Antibody Fv mutations against a Deinococcus DUF2171 domain-containing protein

The target was a DUF2171 domain-containing protein from Deinococcus: MTSPNTPNAGDPVPTDPRIQPGMAIICSDGTVYGLADGTEREYLRTAPTVDNRRHFIPLSEVARVEDAVYLRLDHRQLLEIL

The starting Fv, numbered sequentially along each chain, was: VH: QVQLTESGPGLVAPSQSLSITCTVSGFSLTTALIHWVRQPPGKGLEWLVVIEGDDKKYYNSALKSRLSISKDNSKSQVFLKMNSLQTDDTAMYYCARLLSYFYWGQGTTLTVSS VL: DIELTQSPATLSVTPGDSVSLSCRASQSVSSLLHWYQQKSHESPRLLIKYANTLESGIPSRFSGSGSGTDFTLSINSVETEDFGMYFCQQVGKLRLTFGGGTKLEIK

Computed backbone of the complex, before any changes:
């Protein structure tokens, strides 16, 4: 039987280790939204650099990760889901 | 250690072409954004172009007709080319990482003079 | 394009003075603004990132403030090594732009 504190055998959601705190977040129109603050489950977590709030952007909206986190959304579209 | 090192011809005649190489170490070009910036003597900084890890490129619109950029990931080199040089293209030319990471090369001087 | 206007163009001071350098943007860049120092014949050096975050290895006499369109770089008790050029840079758009610079020189 499992010991105390053994995690359940559920399927953890993969994190994207390429997304690190301090990386810029770039919209598809070339607007820099702000900074990544890591990932949380299925979301990209943002730092509060733009509007003093943290936001959570679905990782499905991340198009690619290079020096920066690139979104599938342009700036207007991003603001609609925040 | 992250390093960027520019190398170029130093002196070029008007109407000729410039080719400058940025050699990098300590990171992979496949995921890095590399910018080129120039600075005429005694003047400010002018952004020229960026090449992304996936080879997408964005140019200074005033200079786009004369600029091209390419890279060779296996050699860790980025290449800047500028055609139809004029004397006001005389400047220090830098390659740099400027967005999520912040590293500048030492720069290379281009003088355009007959 | 986002234009950055730095003032004053030149600031003459004695070591030990405290100073403030201004950068104004033509439109809001939120806090997406950096400050660089450049000494003669050197590449720019990052001092402050994202308006107010001191870069590692930079002396604490440097600080940054502001958001939106108005930004300030402050140097408390200028040292002789601080003389040189200071540039702001906006990073709110992928097409980056720089301010024209402020020269900090010895009086």
């Amino acid at each position: 039987m499992t010991s105390p504190n053994t995690p359940n055998a559920g399927d953890p959601v993969p994190t994207d280790p390429r997304i690190q705190p301090g990386m810029a977040i770039i919209c598809s129109d070339g607007t820099v939204y702000g900074l990544a603050d890591g990932t949380e489950r299925e979301y990209l977590r943002t730092a509060p650099t733009v509007d003093n709030r943290r936001h959570f952007i679905p990782l499905s909206e991340v198009a690619r990760v290079e020096d920066a986190v690139y979104l599938r959304l342009d700036h207007r579209q991003l603001l609609e889901i925040l | 250690q992250v390093q960027l090192t520019e190398s170029g011809p130093g002196l070029v005649a008007p109407s000729q072409s410039l080719s400058i190489t940025c050699t990098v170490s300590g990171f992979s070009l496949t995921t890095a954004l590399i910018h080129w910036v120039r600075q005429p003597p005694g003047k400010g900084l002018e952004w020229l172009v960026v090449i992304e890890g996936d080879d997408k490129k964005y140019y200074n619109s005033a200079l786009k007709s004369r600029l091209s950029i390419s890279k060779d990931n296996s050699k860790s080199q980025v290449f800047l080319k500028m055609n139809s040089l004029q004397t006001d293209d005389t400047a220090m030319y830098y390659c740099a990482r400027l967005l999520s990471y912040f590293y500048w090369g030492q720069g290379t001087t281009l003088t355009v003079s007959s | 394009d986002i234009e950055l206007t730095q003032s004053p163009a030149t600031l003459s001071v004695t070591p030990g003075d405290s100073v403030s350098l201004s950068c104004r943007a033509s439109q809001s860049v939120s806090s997406l603004l950096h400050w660089y120092q450049q000494k003669s014949h050197e590449s720019p050096r990052l001092l402050i990132k994202y308006a107010n975050t001191l870069e590692s290895g930079i002396p604490s006499r440097f600080s940054g403030s502001g958001s939106g369109t108005d930004f300030t770089l402050s140097i408390n008790s200028v040292e002789t090594e601080d003389f040189g050029m200071y540039f702001c840079q906006q990073v709110g758009k992928l097409r980056l732009t720089f301010g024209g610079g402020t020269k900090l020189e010895i009086k």

All structures and effects on binding were computed, not measured.

Round 1. Heavy-chain threonine 31, in CDR-H1, was changed to arginine. The threonine lay against target Glu66 and made a backbone-to-backbone hydrogen bond with target Asp67. Judged against the starting design, the variant's predicted hold was firmer, and it became the reference. Arg31 kept both contacts. No salt bridge appeared, but a positive charge probably suited this acidic loop.

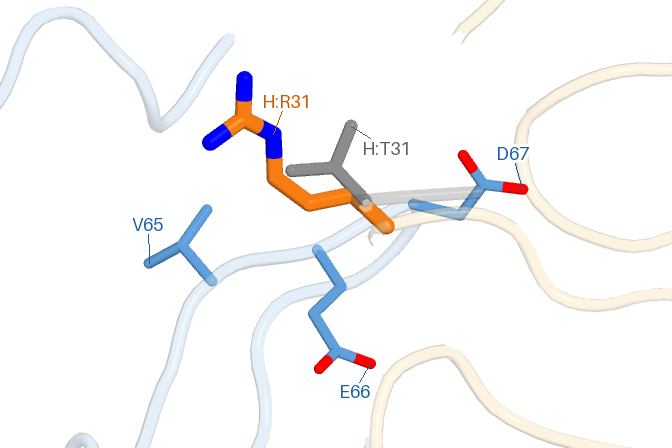
Heavy-chain threonine 31 (gray) to arginine (orange), with target Val65, Glu66 and Asp67 (blue). These views use one predicted model apiece and draw its polar contacts as dashes; a bond that most other predictions lack is treated as absent in the text.

Round 2. Heavy-chain leucine 99, which rested in CDR-H3 against target Ala24 and Ile26, was changed to tyrosine. Following this mutation, the binder was expected to bind much less tightly, and the reference stood. Tyr99 met target Val32 instead, while heavy-chain Arg31 and Glu52 came near like charges on target Arg18 and Glu66, respectively. The ring probably could not fit the small hydrophobic patch that leucine had covered.

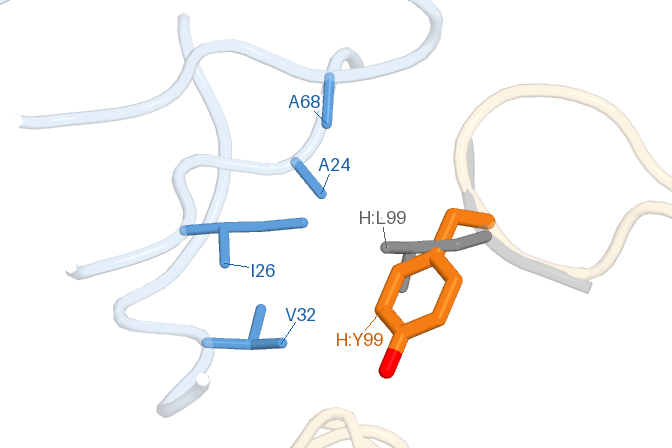
Heavy-chain leucine 99 to tyrosine, with target Ala24, Ile26, Val32 and Ala68.

Round 3. Heavy-chain tyrosine 58, a CDR-H2 residue touching target Gly30, was changed to tryptophan. With this mutation, the binder appeared in the prediction to bind more tightly, and it became the reference. Trp58 covered both Asp29 and Gly30 of the target, and light-chain Ser30 gained a contact with target Val50. The broader ring likely lay well over a loop whose glycine leaves the backbone exposed.

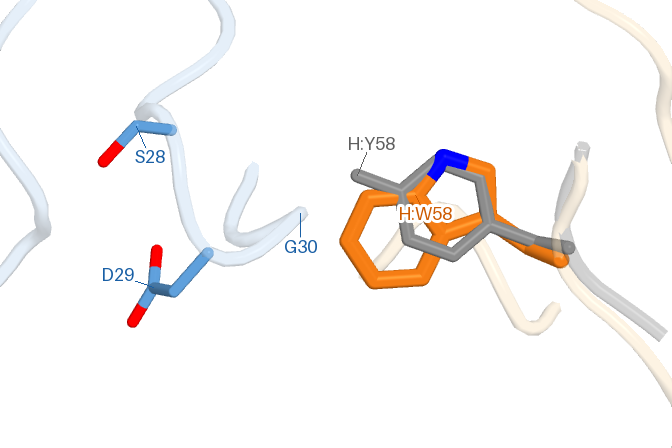
Heavy-chain tyrosine 58 to tryptophan, with target Ser28, Asp29 and Gly30.

Round 4. Heavy-chain lysine 56, in CDR-H2, was changed to arginine. The lysine donated a hydrogen bond to the backbone of target Ser28. Against the reference, the modelled hold was about as firm, and lysine was retained. Arg56 preserved the bond but sat near the like charge of target Arg64, and light-chain Ser30 left target Val50. Either basic residue seemed able to supply the bond.

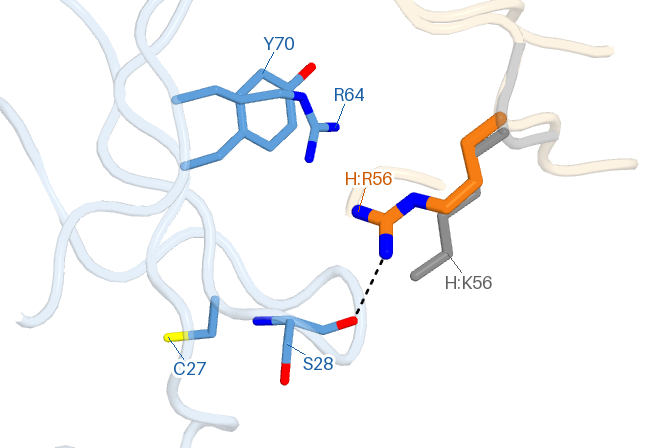
Heavy-chain lysine 56 to arginine, with target Ser28, Arg64 and Tyr70.

Round 5. Light-chain leucine 94, in CDR-L3, was changed to phenylalanine. The leucine contacted target Ile26 and Gly30, with a backbone-to-backbone hydrogen bond to the latter. Afterward the binder was predicted to bind far less tightly, so leucine stayed. Phe94 kept the Gly30 contacts, but both it and heavy-chain Leu99 lost target Ile26. Near target Glu66, heavy-chain Asp54 gained a backbone hydrogen bond and heavy-chain Glu52 an unfavorable charge pairing. The ring may have disrupted the packing around Ile26.

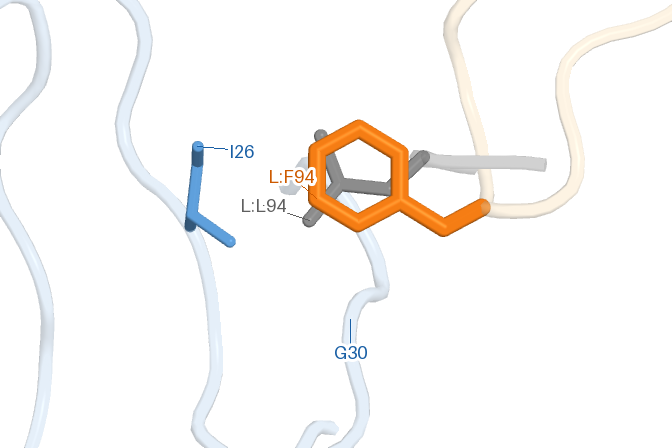
Light-chain leucine 94 to phenylalanine, with target Ile26 and Gly30.

Round 6. Heavy-chain alanine 32, a CDR-H1 residue that only grazed target Asp67, was changed to serine. With serine, the binder appeared to bind about as tightly in the model, and the reference was unchanged. Ser32 was just as marginal, its hydroxyl apparently finding no partner on the target. The contact between light-chain Ser30 and target Val50 was lost.

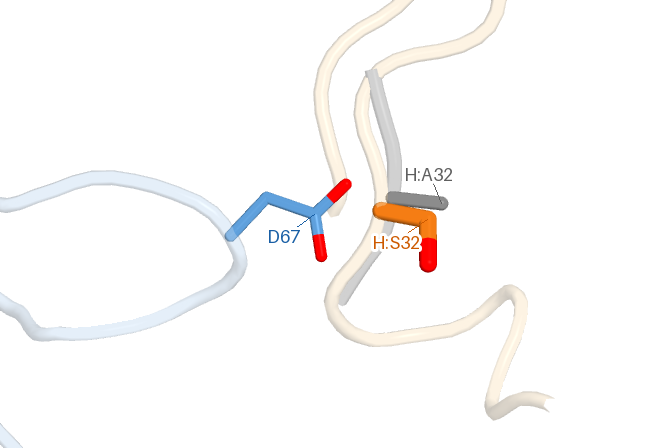
Heavy-chain alanine 32 to serine, with target Asp67.

Round 7. Heavy-chain tyrosine 101, which leaned from CDR-H3 against target Asp67, was changed to arginine. Compared with the reference, the computed hold was looser, and the mutation was dropped. Arg101 hardly reached Asp67 and formed no salt bridge. That aspartate was already paired with heavy-chain Arg97, so the ring's packing was probably worth more than another positive charge.

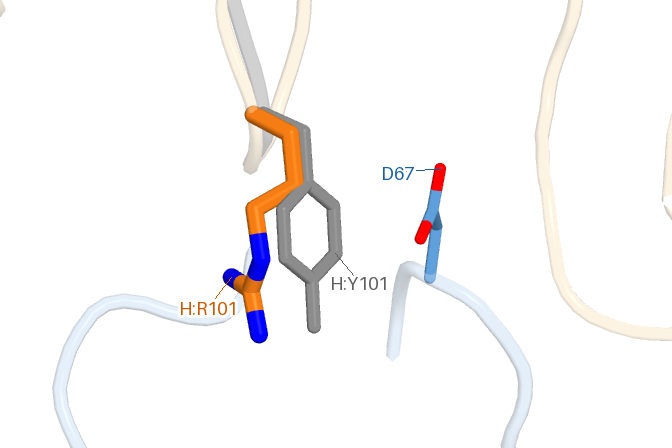
Heavy-chain tyrosine 101 to arginine, with target Asp67.

Round 8. Heavy-chain serine 100, in CDR-H3, was changed to isoleucine. The serine hydrogen-bonded to the backbone of target Ala24 and Asp67. Following the change, weaker binding was expected, and serine remained. Ile100 pressed against target Met23 and Ala24 but could make neither bond. Hydrophobic contact apparently did not compensate for leaving those backbone groups without their partner.

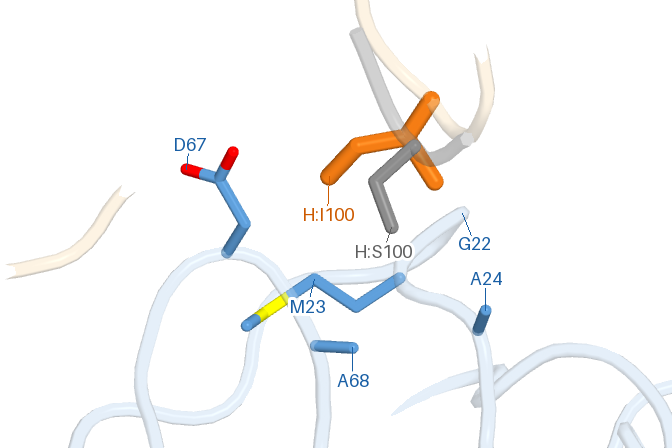
Heavy-chain serine 100 to isoleucine, with target Met23, Ala24 and Asp67.

Round 9. Light-chain valine 91, a CDR-L3 residue just brushing target Val32, was changed to phenylalanine. With this mutation, the modelled binder appeared to bind less tightly, and it was set aside. Phe91 made fuller contact with Val32, so the contacts did not explain the result. The extra bulk may have crowded the neighboring antibody loops.

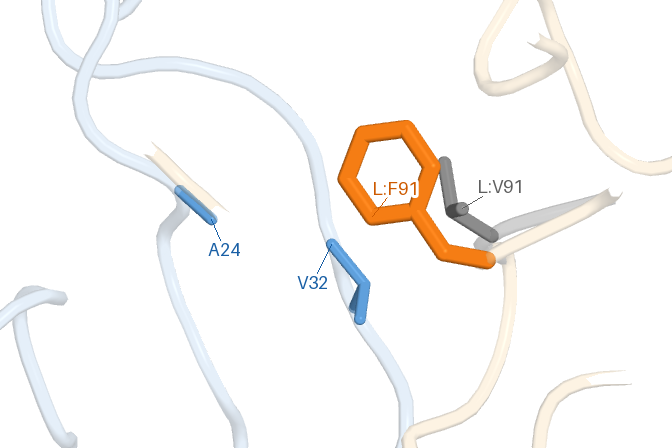
Light-chain valine 91 to phenylalanine, with target Ala24 and Val32.

Round 10. Light-chain tyrosine 50, which lay in CDR-L2 against target Leu35, was changed to phenylalanine. Judged against the reference, the predicted hold was looser, so tyrosine was kept. Phe50 still met Leu35. The missing hydroxyl presumably mattered, although the contacts did not show how.

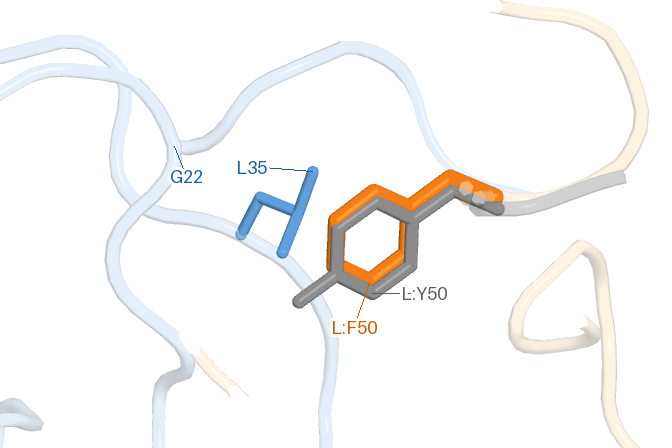
Light-chain tyrosine 50 to phenylalanine, with target Gly22 and Leu35.

Round 11. Heavy-chain serine 100, hydrogen-bonded to the backbone of target Ala24 and Asp67, was changed to asparagine. After this mutation, the binder was expected to bind about as tightly as the reference, which stayed in place. Asn100 kept both bonds and also touched target Met23. Taken with round 8, this suggested that hydrogen bonding mattered more here than added contact.

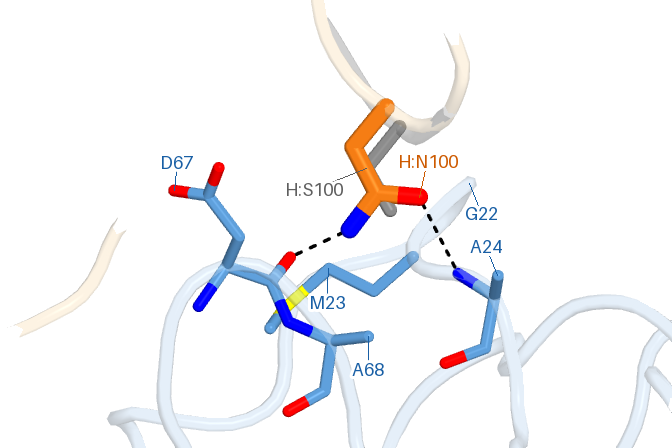
Heavy-chain serine 100 to asparagine, with target Met23, Ala24 and Asp67.

Round 12. Light-chain leucine 32, which sat in CDR-L1 against target Val32, was changed to methionine. With methionine, computed binding appeared about as tight, and the mutation was not adopted. Met32 shifted to target Gly34, and light-chain Ser30 lost target Val50. The position seemed tolerant of exactly where its hydrophobic side chain lay.

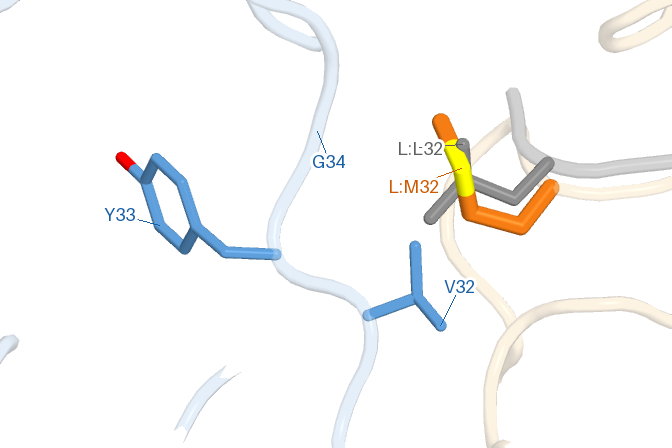
Light-chain leucine 32 to methionine, with target Val32, Tyr33 and Gly34.

Round 13. Light-chain serine 30, a CDR-L1 residue touching target Val50, was changed to aspartate. Relative to the reference, the predicted hold was neither clearly firmer nor looser, and serine stayed. Asp30 only skimmed Val50. That contact had also vanished in rounds 4, 6 and 12 at no evident cost, so it probably contributed little.

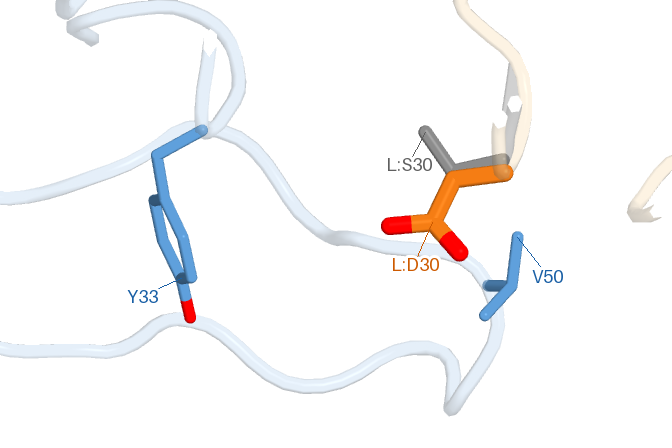
Light-chain serine 30 to aspartate, with target Tyr33 and Val50.

Round 14. Light-chain glycine 92, in CDR-L3, was changed to tyrosine. The glycine made a backbone-to-backbone hydrogen bond with target Val32. Following this mutation, the binder was predicted to bind more tightly, and it became the reference. Tyr92 kept the bond and settled against target Thr31. Light-chain Lys93 also gained packing and a hydrogen bond with Thr31, while light-chain Ser30 left target Val50. The gain likely came from engaging the threonine without disturbing the backbone pairing.

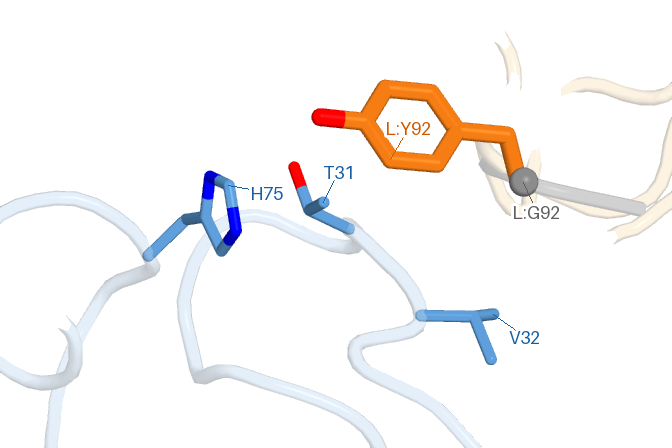
Light-chain glycine 92 to tyrosine, with target Thr31, Val32 and His75.

Round 15. Light-chain valine 91, in marginal contact with target Val32, was changed to leucine. With leucine, the binder appeared to bind less tightly in the prediction, and valine was retained. Leu91 came no closer to engaging Val32, leaving the result unexplained by contacts. Since phenylalanine had also scored lower, a compact residue may support this loop better.

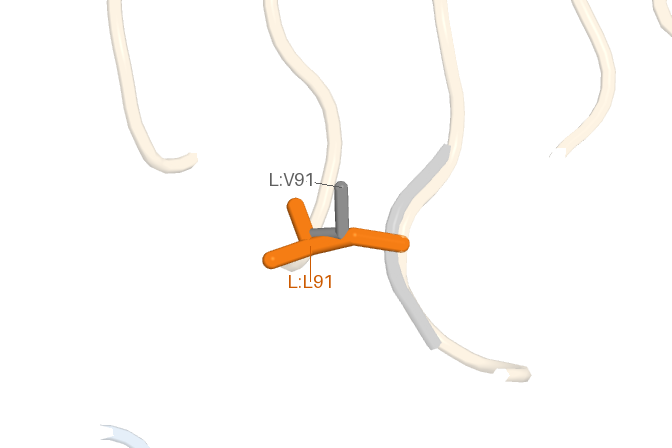
Light-chain valine 91 to leucine, with no target residue near enough to be drawn.

Round 16. Light-chain leucine 94 was again changed to phenylalanine, now alongside light-chain Tyr92. The leucine still touched target Ile26 and Gly30. Against the reference, the modelled hold was looser, and the mutation was discarded. This time Phe94 kept all of leucine's contacts, but heavy-chain Leu99 lost target Ala24 and Ile26, and light-chain Lys93 lost its bond to target Thr31. Heavy-chain Leu33 gained packing with target Asp67, and the like-charge pairings of round 2 returned. Both phenylalanine variants separated Leu99 from Ile26, a plausible shared cause.

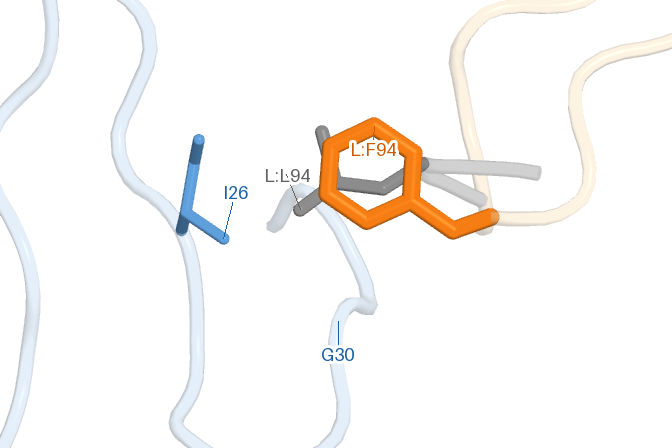
Light-chain leucine 94 to phenylalanine, with target Ile26 and Gly30.

Round 17. Light-chain leucine 32, still against target Val32, was changed to methionine in the newer reference. Afterward the binder was expected to bind about as tightly, and leucine remained. Met32 only grazed target Val32 and Gly34, again suggesting that close packing here was not critical.

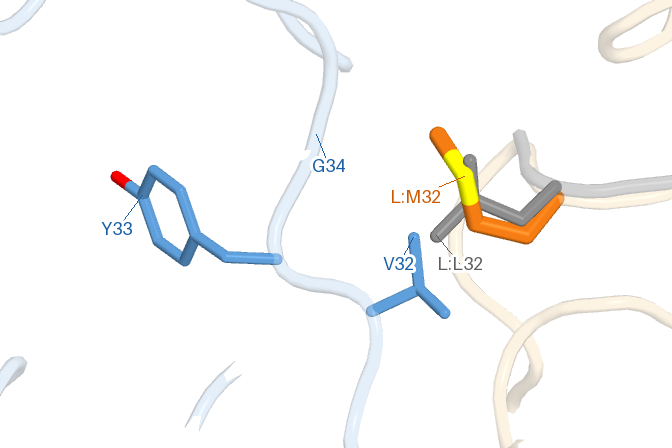
Light-chain leucine 32 to methionine, with target Val32, Tyr33 and Gly34.

Round 18. Heavy-chain glycine 53, in CDR-H2, was changed to asparagine. The glycine's backbone hydrogen-bonded to target Glu66. With asparagine, computed binding appeared weaker, and the reference stood. Asn53 lost that bond, though it touched Glu66 and hydrogen-bonded to target Arg64 and Tyr70. Heavy-chain Arg31 gained a salt bridge and a hydrogen bond with Glu66, heavy-chain Asp54 moved away from that like charge, and heavy-chain Leu99 reached target Val32. These mostly favorable changes did not explain the outcome; the backbone bond or glycine's flexibility may have counted for more.

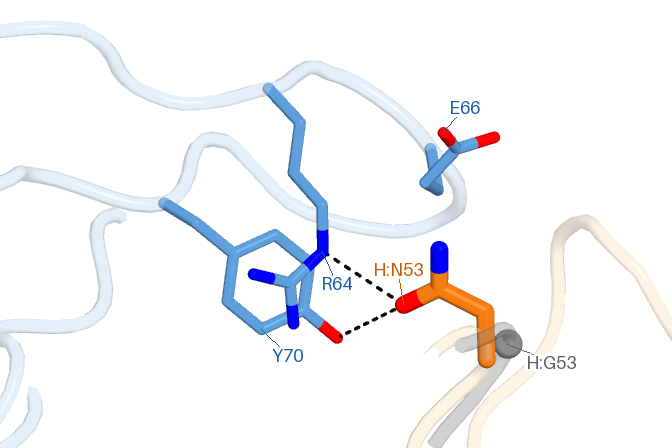
Heavy-chain glycine 53 to asparagine, with target Arg64, Glu66 and Tyr70.

The best design was the round 14 variant, carrying heavy-chain Arg31 and Trp58 and light-chain Tyr92. It had a confidently modelled interface and was predicted to bind far more tightly than the starting Fv.

Its sequence was: VH: QVQLTESGPGLVAPSQSLSITCTVSGFSLTRALIHWVRQPPGKGLEWLVVIEGDDKKWYNSALKSRLSISKDNSKSQVFLKMNSLQTDDTAMYYCARLLSYFYWGQGTTLTVSS VL: DIELTQSPATLSVTPGDSVSLSCRASQSVSSLLHWYQQKSHESPRLLIKYANTLESGIPSRFSGSGSGTDFTLSINSVETEDFGMYFCQQVYKLRLTFGGGTKLEIK

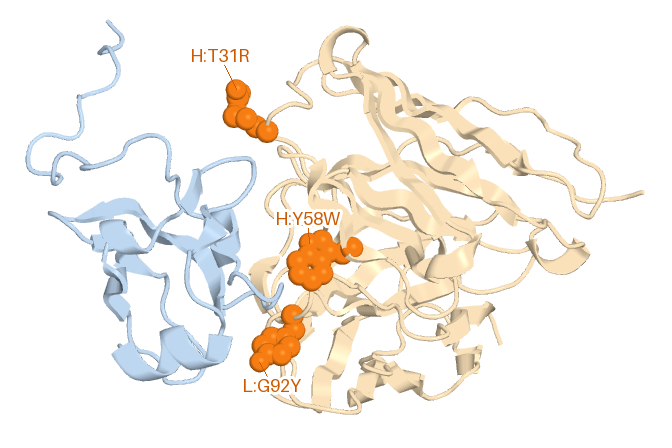
The final complex, with the target pale blue, the binder pale orange and the side chains that differ from the start as orange spheres.

Overall, the predictions favored aliphatic side chains around target Ala24 and Ile26, supplied by heavy-chain Leu99 and light-chain Leu94. Large aromatic residues were preferred over the target loop from Asp29 to Thr31, at heavy-chain 58 and light-chain 92, with light-chain 92 and 94 keeping their backbone bonds to target Val32 and Gly30.

Around target Glu66 and Asp67, the predictions favored arginine at heavy-chain 31, glycine at 53, a small hydrogen-bonding residue at 100 and tyrosine at 101. The salt bridges from heavy-chain Arg97 to target Asp67, and from heavy-chain Glu52 and Asp54 to target Arg64, were present in both the starting and best designs but were never tested by mutation.

The changes to avoid, by the same predictions, were aromatic rings in place of heavy-chain Leu99 or light-chain Leu94, extra bulk at light-chain 91, a purely hydrophobic residue at heavy-chain 100, and loss of the hydroxyl on light-chain Tyr50. New contacts tended to help only when existing backbone bonds and the packing around target Ile26 survived.